Designing a minibinder against the cell division ATP-binding protein FtsE

Target, FtsE from Pseudomonadota: MLELRHIGKAYANGQRVLTDLSYTLGDKEYVSIMGESGVGKSTLLNLIAGLDTPDSGEILIDGITITSLDDDAATRLRRKQFGFVFQAFHILPYLTLRQNIALPLLLNGAPRKLIEERTTQMLGEIGLHGRGQNFPHQLSGGELQRVAIARALIHRPKLILADEPTGNLDSDTAQQILMLMRTEIKENGASGILVTHSHATATTADKVLVLTKNGLAPIESAHTKDSHQRR

Starting binder: MKLTPEEKQEYYSQRMVKGQSAQDQRLQELAQRAYDGEPLSPEERAEIRRLGRRAKRRHPLEYEFLYDYYGFDGDDFLDFF

Predicted starting complex, target first:
């Protein structure tokens, strides 16, 4: 479970990005966050990941305040408990698919036999059976995103953060990737936050939220009629 | 690094093509041996560190992500394999 308590954040010039933002994400909940460009969606994800510090308020994971962690403790938390899926794949082109997928387990010092077993199983789950020795240049954008999803989940994190994960993909490929990501999040019993400007993307989560200057609210409570039908 | 969406798309497209350099191929050969648990000579360890630093310059957004989110430091590449 993730808890945001009265989060405030401003740019260096004093312009506020987030003001008194509170929200609770439950265990195994998969939510999406929509909002206008520049409203603070990526800022919010960076605060949740511990890559930035809020100006005020707290962030808790399973009752542990993460906003008080030093840099080393925050990095260890990210390695163990977070998975990340971004529009940019962040795949190292000189590593094999297996090596890219295994990175979180390697960084956490997992036994080699466990790494081999999990990466082989995960390659099957993402539809890349027997291709673990391939290199990224041999893959389509959709296949690369399947590898990024596998890497995000290989260490069985509690929380998946996704930021426009299909923004570089055509719509049919995007739909396949979103369904795969949803399936793998659910099978791993993780919670998830999907940030996107696309309503079609957002509705693949269990709940759709809107980020405004006033915080996070369910899209149904903000607009119950016309704004959804225009997409 | 803060890039526009168009600049990000161009950057990533170029990175996929550039990942085929001869230096990246040599780095992969050494990395695969380390990943398999094979011993590397002191000269080979020094080589993988030099190649890792060069790869970091060629792939800055990928290394920035791995460093920021997972603490992967390309200068100490062998410590993870």
């Amino acid at each position: 479970m993730l808890e945001l308590r009265h989060i405030g954040k401003a740019y260096a010039n004093g312009q506020r990005v987030l003001t008194d933002l509170s929200y609770t994400l439950g265990d195994k909940e998969y939510v999406s966050i929509m909002g206008e460009s520049g409203v603070g969606k990526s800022t919010l994800l960076n605060l949740i990941a511990g890559l930035d510090t809020p100006d005020s308020g707290e962030i808790l994971i399973d009752g542990i305040t993460i906003t008080s962690l030093d840099d080393d403790a925050a990095t260890r938390l990210r390695r163990k408990q977070f998975g990340f899926v971004f529009q940019a794949f962040h795949i190292l082109p000189y590593l094999t698919l297996r090596q890219n997928i295994a990175l979180p387990l390697l960084l956490n010092g997992a036994p080699r036999k466990l790494i081999e077993e999990r990466t082989t199983q995960m390659l099957g789950e993402i539809g890349l059976h027997g291709r673990g020795q391939n290199f990224p240049h041999q893959l389509s954008g959709g296949e690369l995103q399947r590898v990024a999803i596998a890497r995000a989940l290989i260490h069985r994190p509690k929380l998946i953060l996704a930021d426009e994960p299909t923004g570089n993909l055509d719509s049919d490929t995007a739909q396949q990737i979103l369904m795969l990501m949803r399936t793998e999040i659910k099978e791993n019993g993780a919670s998830g936050i999907l940030v996107t400007h696309s309503h079609a993307t957002a509705t693949t989560a269990d709940k759709v939220l809107v980020l405004t200057k006033n915080g996070l609210a369910p899209i149904e409570s903000a607009h119950t009629k016309d704004s959804h039908q225009r997409r | 690094m803060k890039l526009t969406p168009e600049e990000k798309q161009e950057y990533y497209s170029q990175r996929m093509v550039k990942g085929q350099s001869a230096q990246d191929q040599r780095l992969q050969e050494l990395a695969q041996r380390a990943y398999d648990g094979e011993p590397l000579s002191p000269e080979e360890r020094a080589e993988i560190r030099r190649l890792g630093r060069r790869a970091k310059r060629r792939h800055p957004l990928e290394y920035e992500f791995l460093y920021d989110y997972y603490g992967f430091d390309g200068d100490d590449f062998l410590d993870f394999f």

All structures and binding effects described here are computed predictions, and none has been measured.

1. Problem: What follows from changing the binder's loop residue phenylalanine 77 to arginine? Solution: The ranking holds about level, and the starting design stays. Phe77 rests against target Tyr94, whereas arginine finds no lasting partner. New contacts, binder Tyr35 with target Arg98 and binder Phe65 with target Arg151, may compensate.

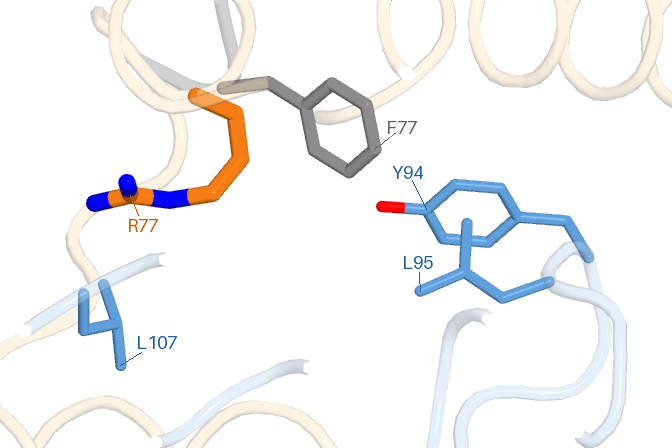
Phenylalanine 77 to arginine, with the old side chain gray, the new one orange, and target Tyr94, Leu95 and Leu107 blue. Dashes in these pictures mark polar contacts in a single prediction; the text follows the consensus of the predictions, so the two can differ.

2. Problem: How does the binder fare with glutamine 32 to tyrosine in helix 2 and tyrosine 69 to isoleucine in helix 4? Solution: Predicted affinity falls sharply, and both are dropped. Gln32 hydrogen-bonds to target Gln99, while Tyr69 lies against target Leu51, Phe84 and Phe86 and makes a backbone hydrogen bond to Arg78. The mutant cannot be placed reliably, so its contacts are unknown, and neither mutation can be blamed alone.

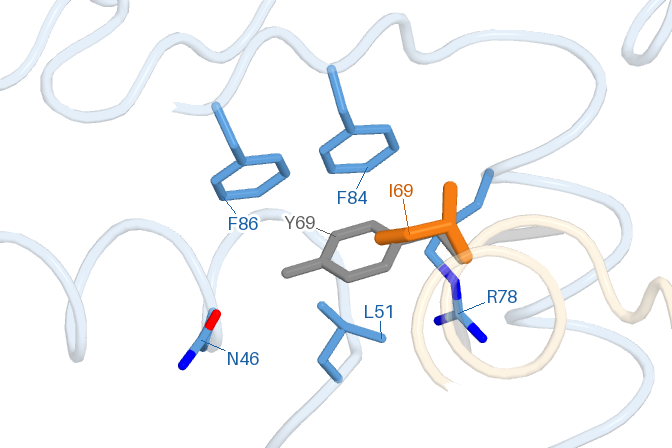
Tyrosine 69 to isoleucine, with target Leu51, Arg78, Phe84 and Phe86.

3. Problem: What does tyrosine 63 to leucine do in binder helix 4? Solution: The design ranks lower, so tyrosine stays. Leucine still touches target Leu92 but loses both packing and a hydrogen bond with Tyr94, suggesting that the longer, hydroxyl-bearing ring matters. Binder Tyr35 also loses target Leu106.

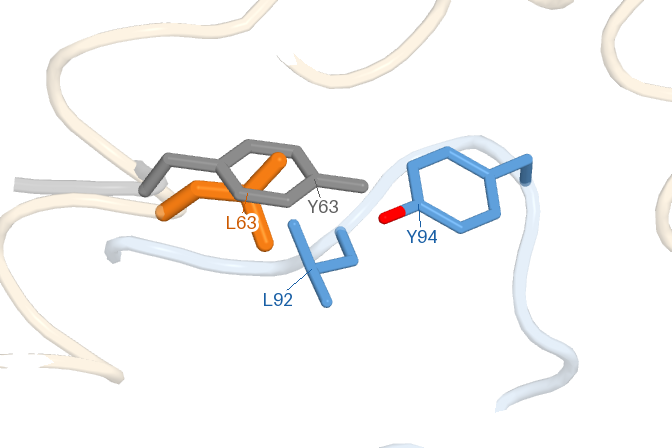
Tyrosine 63 to leucine, with target Leu92 and Tyr94.

4. Problem: This round pairs leucine 27 to valine with glutamine 32 to threonine in binder helix 2. What happens? Solution: The pair is predicted to weaken binding and is discarded. Valine preserves contact with target Tyr94, but threonine loses the hydrogen bond to target Gln99. Its shorter reach may be responsible, though the two effects are not separated.

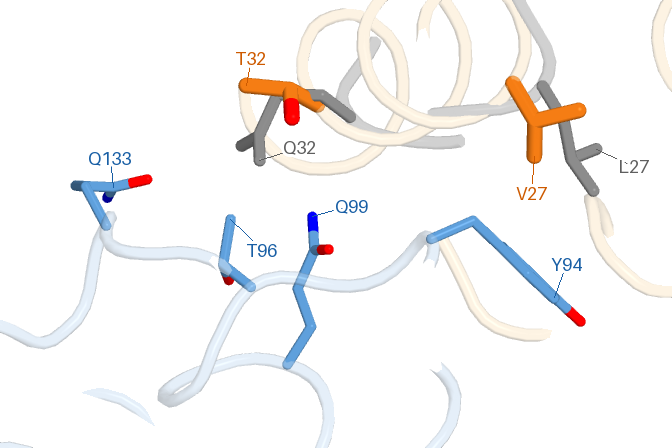
Leucine 27 to valine and glutamine 32 to threonine, with target Tyr94 and Gln99.

5. Problem: What comes of glutamine 20 to leucine in a binder loop? Solution: Predicted affinity rises, making this the best design so far. Glutamine touches target His137, whereas leucine settles against Pro93, Tyr94 and Phe135. These rings probably suit a nonpolar neighbor, outweighing binder Ala55's lost contact with target Tyr94.

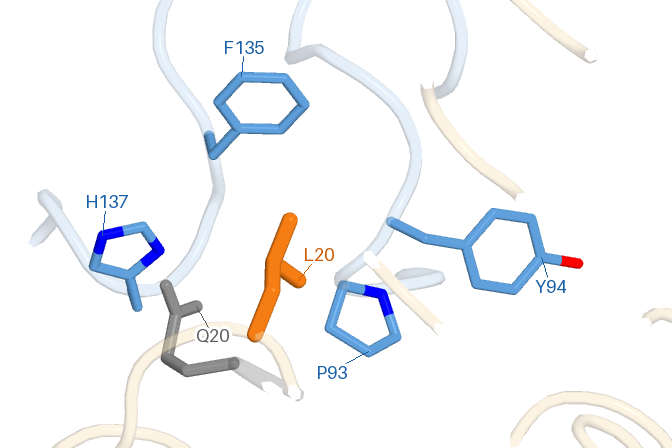
Glutamine 20 to leucine, with target Pro93, Tyr94, Phe135 and His137.

6. Problem: Next door in that loop, how does glycine 19 to proline fare? Solution: It ranks higher and is carried forward. Glycine only grazes target His137 and proline has no stable partner, so contacts do not explain the gain. Proline may help by stiffening the loop.

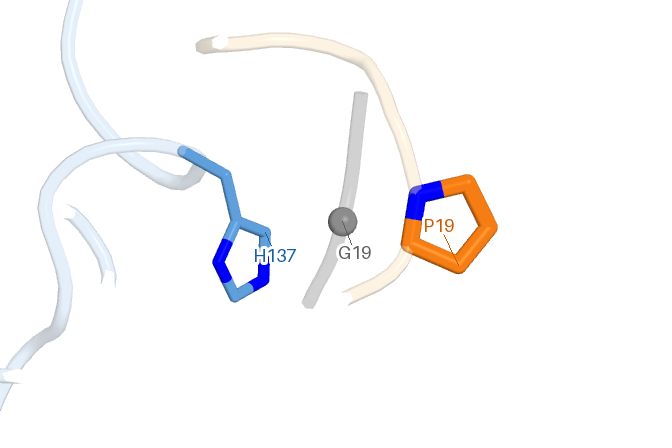
Glycine 19 to proline, with target His137.

7. Problem: What if the binder takes tyrosine 35 to aspartate in helix 2 and phenylalanine 72 to leucine in a loop? Solution: Predicted affinity falls, and neither is kept. Aspartate forms a salt bridge with target Arg98 but gives up packing against Gln99 and Leu106 and hydrogen bonds to Arg112 and Glu116. Leu72 still meets target Leu107, while binder Gln9, Gln32 and Phe80 lose contacts. Removing the ring at 35 is a plausible cause, though not isolated.

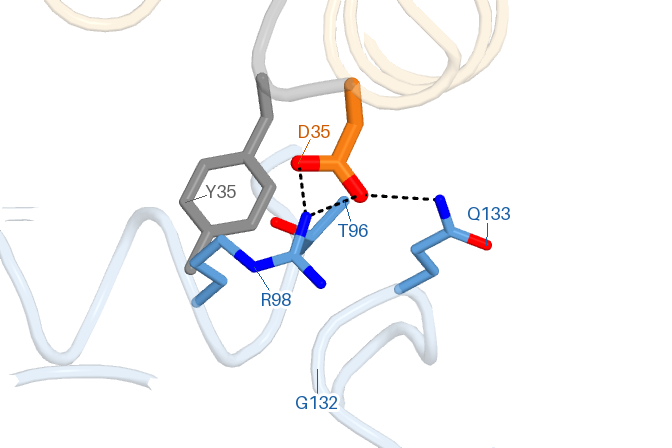
Tyrosine 35 to aspartate, with the old binder overlaid on the new pose beside target Thr96, Arg98 and Gln133.

8. Problem: What is the effect of leucine 27 to alanine in binder helix 2? Solution: It ranks lower, so leucine remains. Alanine seems too short to cover target Tyr94 as leucine does. Binder His59 also loses that ring, although Ala55 regains it.

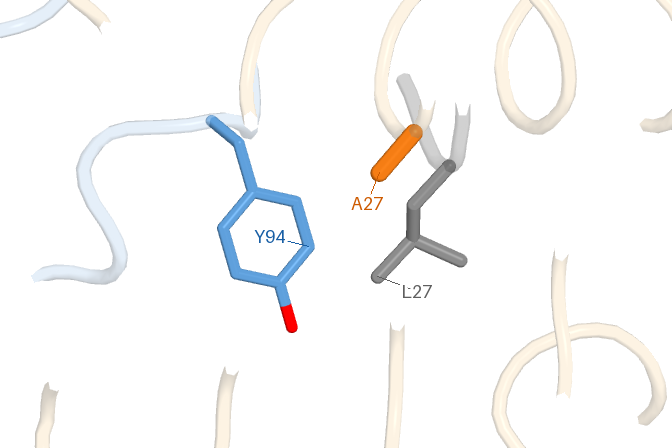
Leucine 27 to alanine, with target Tyr94.

9. Problem: This round combines alanine 31 to isoleucine and tyrosine 35 to tryptophan in binder helix 2. What results? Solution: The pair is predicted to strengthen binding, and both are kept. Isoleucine lies against target Tyr94 and Leu95, where alanine hardly reaches the surface. Tryptophan retains target Gln99, Leu106 and Arg112, loses the Glu116 hydrogen bond, and adds Arg98, Ala102 and Ile115. Broader nonpolar burial probably helps, but this round cannot divide the credit.

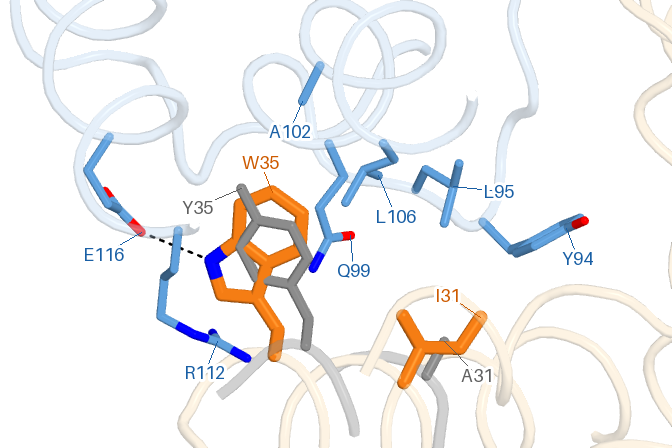
Alanine 31 to isoleucine and tyrosine 35 to tryptophan, with target Tyr94, Leu95, Gln99, Ala102 and Leu106.

10. Problem: How does tyrosine 70 to tryptophan fare in binder helix 4? Solution: Predicted affinity is about unchanged, and tyrosine stays. Tryptophan keeps target Arg79, Phe84 and Leu107, adding Pro104, Arg151 and a hydrogen bond to the Arg78 backbone. The contacts do not explain the lack of gain.

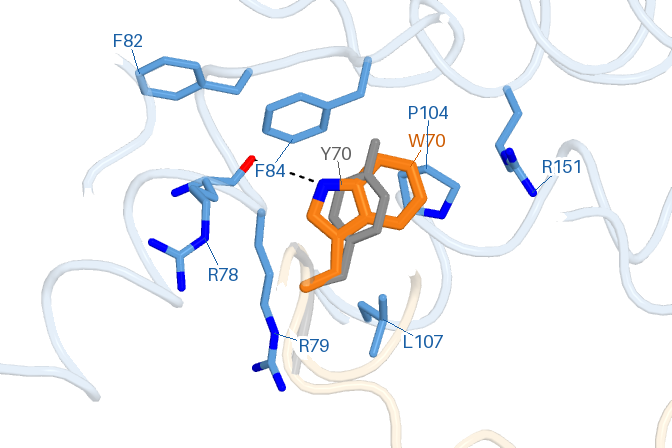
Tyrosine 70 to tryptophan, with target Arg78, Arg79, Phe84, Pro104, Leu107 and Arg151.

11. Problem: What about phenylalanine 77 to tyrosine in the binder's last loop? Solution: It ranks about equally and is not adopted. Both rings contact target Tyr94 and Leu95, and tyrosine adds a hydrogen bond to Tyr94. That bond may merely repay the cost of taking a hydroxyl out of water.

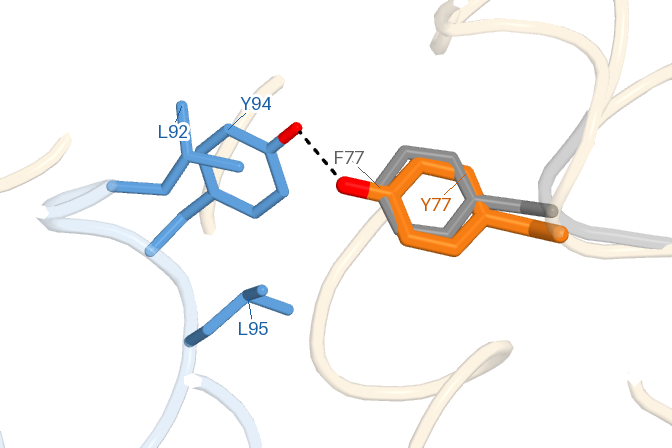
Phenylalanine 77 to tyrosine, with target Leu92, Tyr94 and Leu95.

12. Problem: What follows from leucine 66 to glutamine in binder helix 4? Solution: Predicted affinity falls, so leucine is retained. Glutamine keeps target Leu92 and hydrogen-bonds to the His90 backbone, but loses Leu103. A polar amide probably fits poorly between these leucines.

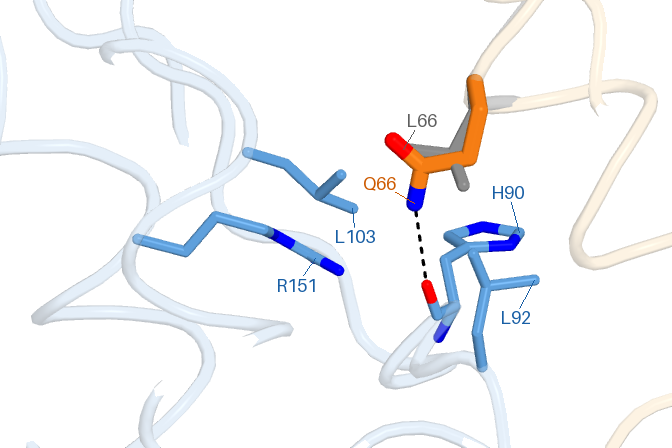
Leucine 66 to glutamine, with target His90, Leu92 and Leu103.

13. Problem: How does binder helix 2 take tryptophan 35 to lysine? Solution: The mutation is predicted to weaken binding and is dropped. Lysine only brushes target Gln99 and Gln133, and binder Gln32 and Leu20 lose contacts too. A flexible, positive chain seems a poor substitute for a broad ring near target Arg98 and Arg112.

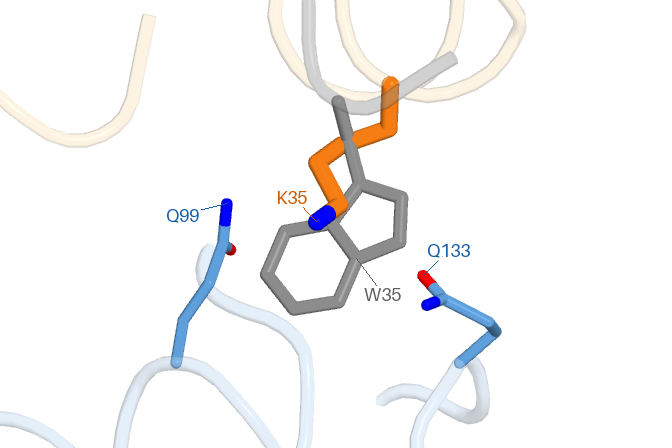
Tryptophan 35 to lysine, with the old binder overlaid on the new pose beside target Gln99 and Gln133.

14. Problem: At the same position, what does tryptophan 35 to tyrosine do? Solution: It ranks lower than the best design so far, so tryptophan stays. Tyrosine keeps target Gln99 and the backbone hydrogen bond to Arg112, but loses Arg98, Ala102, Leu106 and Ile115. With binder Ile31 unchanged, this isolates a benefit of tryptophan, probably its larger surface.

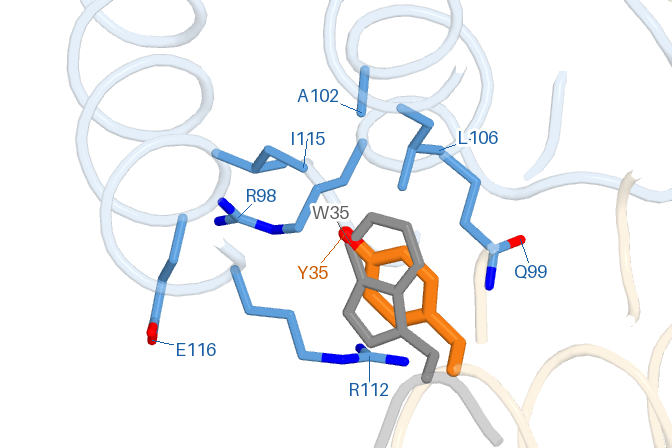
Tryptophan 35 to tyrosine, with target Arg98, Gln99, Ala102, Leu106, Arg112 and Ile115.

15. Problem: What happens with histidine 59 to tyrosine and phenylalanine 77 to leucine, both in binder loops? Solution: Predicted affinity rises, and both are carried forward. Tyr59 meets target Pro93 and Tyr94 as histidine does, while Leu77 loses target Leu95 and only skims Tyr94. Binder Gln28 trades target Tyr94 for a hydrogen bond to Gln99, and binder Phe72 and Phe81 gain target Leu92 and Leu95, respectively. The larger ring or these adjustments may help, but neither mutation can be credited alone.

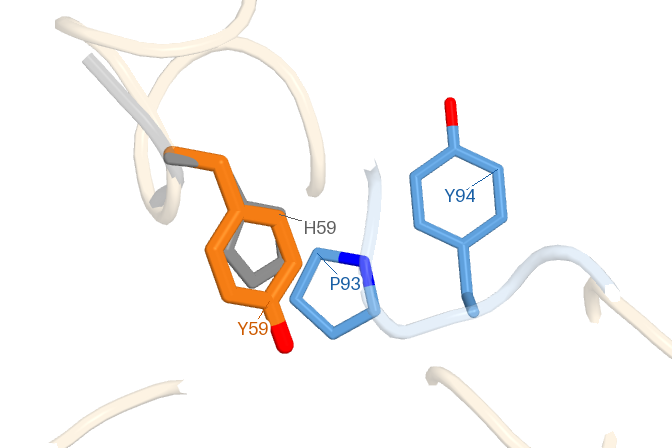
Histidine 59 to tyrosine, with target Pro93 and Tyr94.

16. Problem: What comes of glutamine 28 to asparagine in binder helix 2? Solution: The ranking scarcely moves, and glutamine stays. Both amides hydrogen-bond to target Gln99 and touch Phe135. Asparagine adds a bond to the target Tyr94 backbone, perhaps offset by binder Leu20 losing that residue.

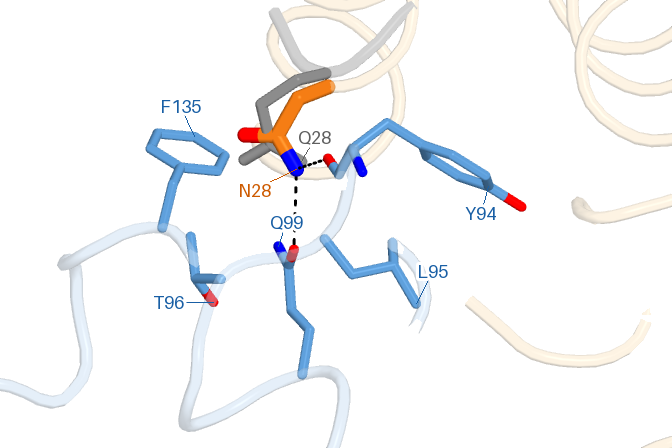
Glutamine 28 to asparagine, with target Tyr94, Gln99 and Phe135.

17. Problem: How does alanine 34 to methionine fare in binder helix 2? Solution: Predicted affinity holds roughly steady, and alanine is kept. Either side chain makes only glancing contact with target Arg112, so the added length apparently goes unused.

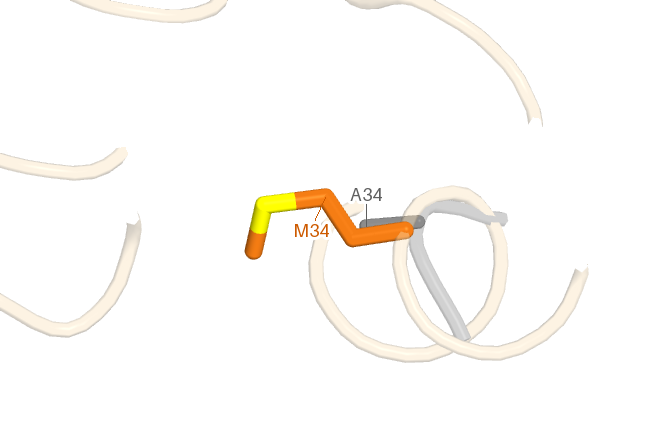
Alanine 34 to methionine, with no target residue near enough to draw.

The best design overall comes from round 15 and ranks far higher than the start. It carries glycine 19 to proline, glutamine 20 to leucine, alanine 31 to isoleucine, tyrosine 35 to tryptophan, histidine 59 to tyrosine and phenylalanine 77 to leucine.

Final binder: MKLTPEEKQEYYSQRMVKPLSAQDQRLQELIQRAWDGEPLSPEERAEIRRLGRRAKRRYPLEYEFLYDYYGFDGDDLLDFF

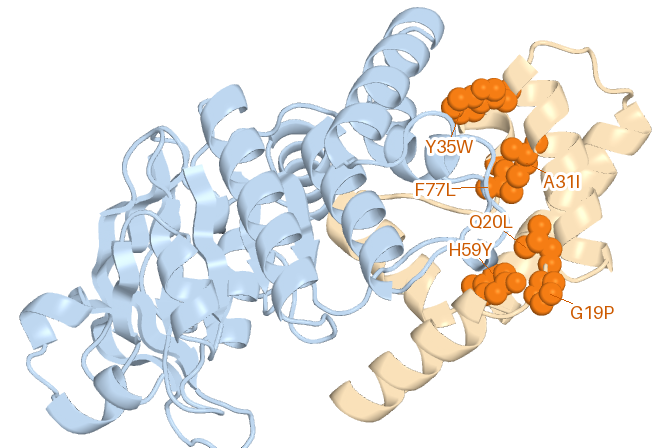
The final complex, with the target pale blue, the binder pale orange, and side chains that differ from the start as orange spheres.

The predictions favor a binder that surrounds the target loop from Leu92 to Leu95, especially Tyr94, with nonpolar and aromatic side chains. Single mutations support binder Leu20, Leu27, Tyr63 and Leu66 there, while Ile31 and Tyr59 are supported only as members of pairs. They also favor proline at binder position 19 and tryptophan at 35, spread across target Arg98, Ala102, Leu106 and Ile115.

Binder Gln28 and Gln32 offer amides to target Gln99, and binder Phe65, Tyr69 and Tyr70 set aromatic rings around target Phe84. Gln32 and Tyr69 look worth preserving, though neither is tested alone. The predictions discourage smaller side chains at 27, 35 and 63, charge at 35 and a polar amide at 66. Position 77 appears tolerant, and extra hydrogen bonds at 28, 70 or 77 bring no clear predicted gain.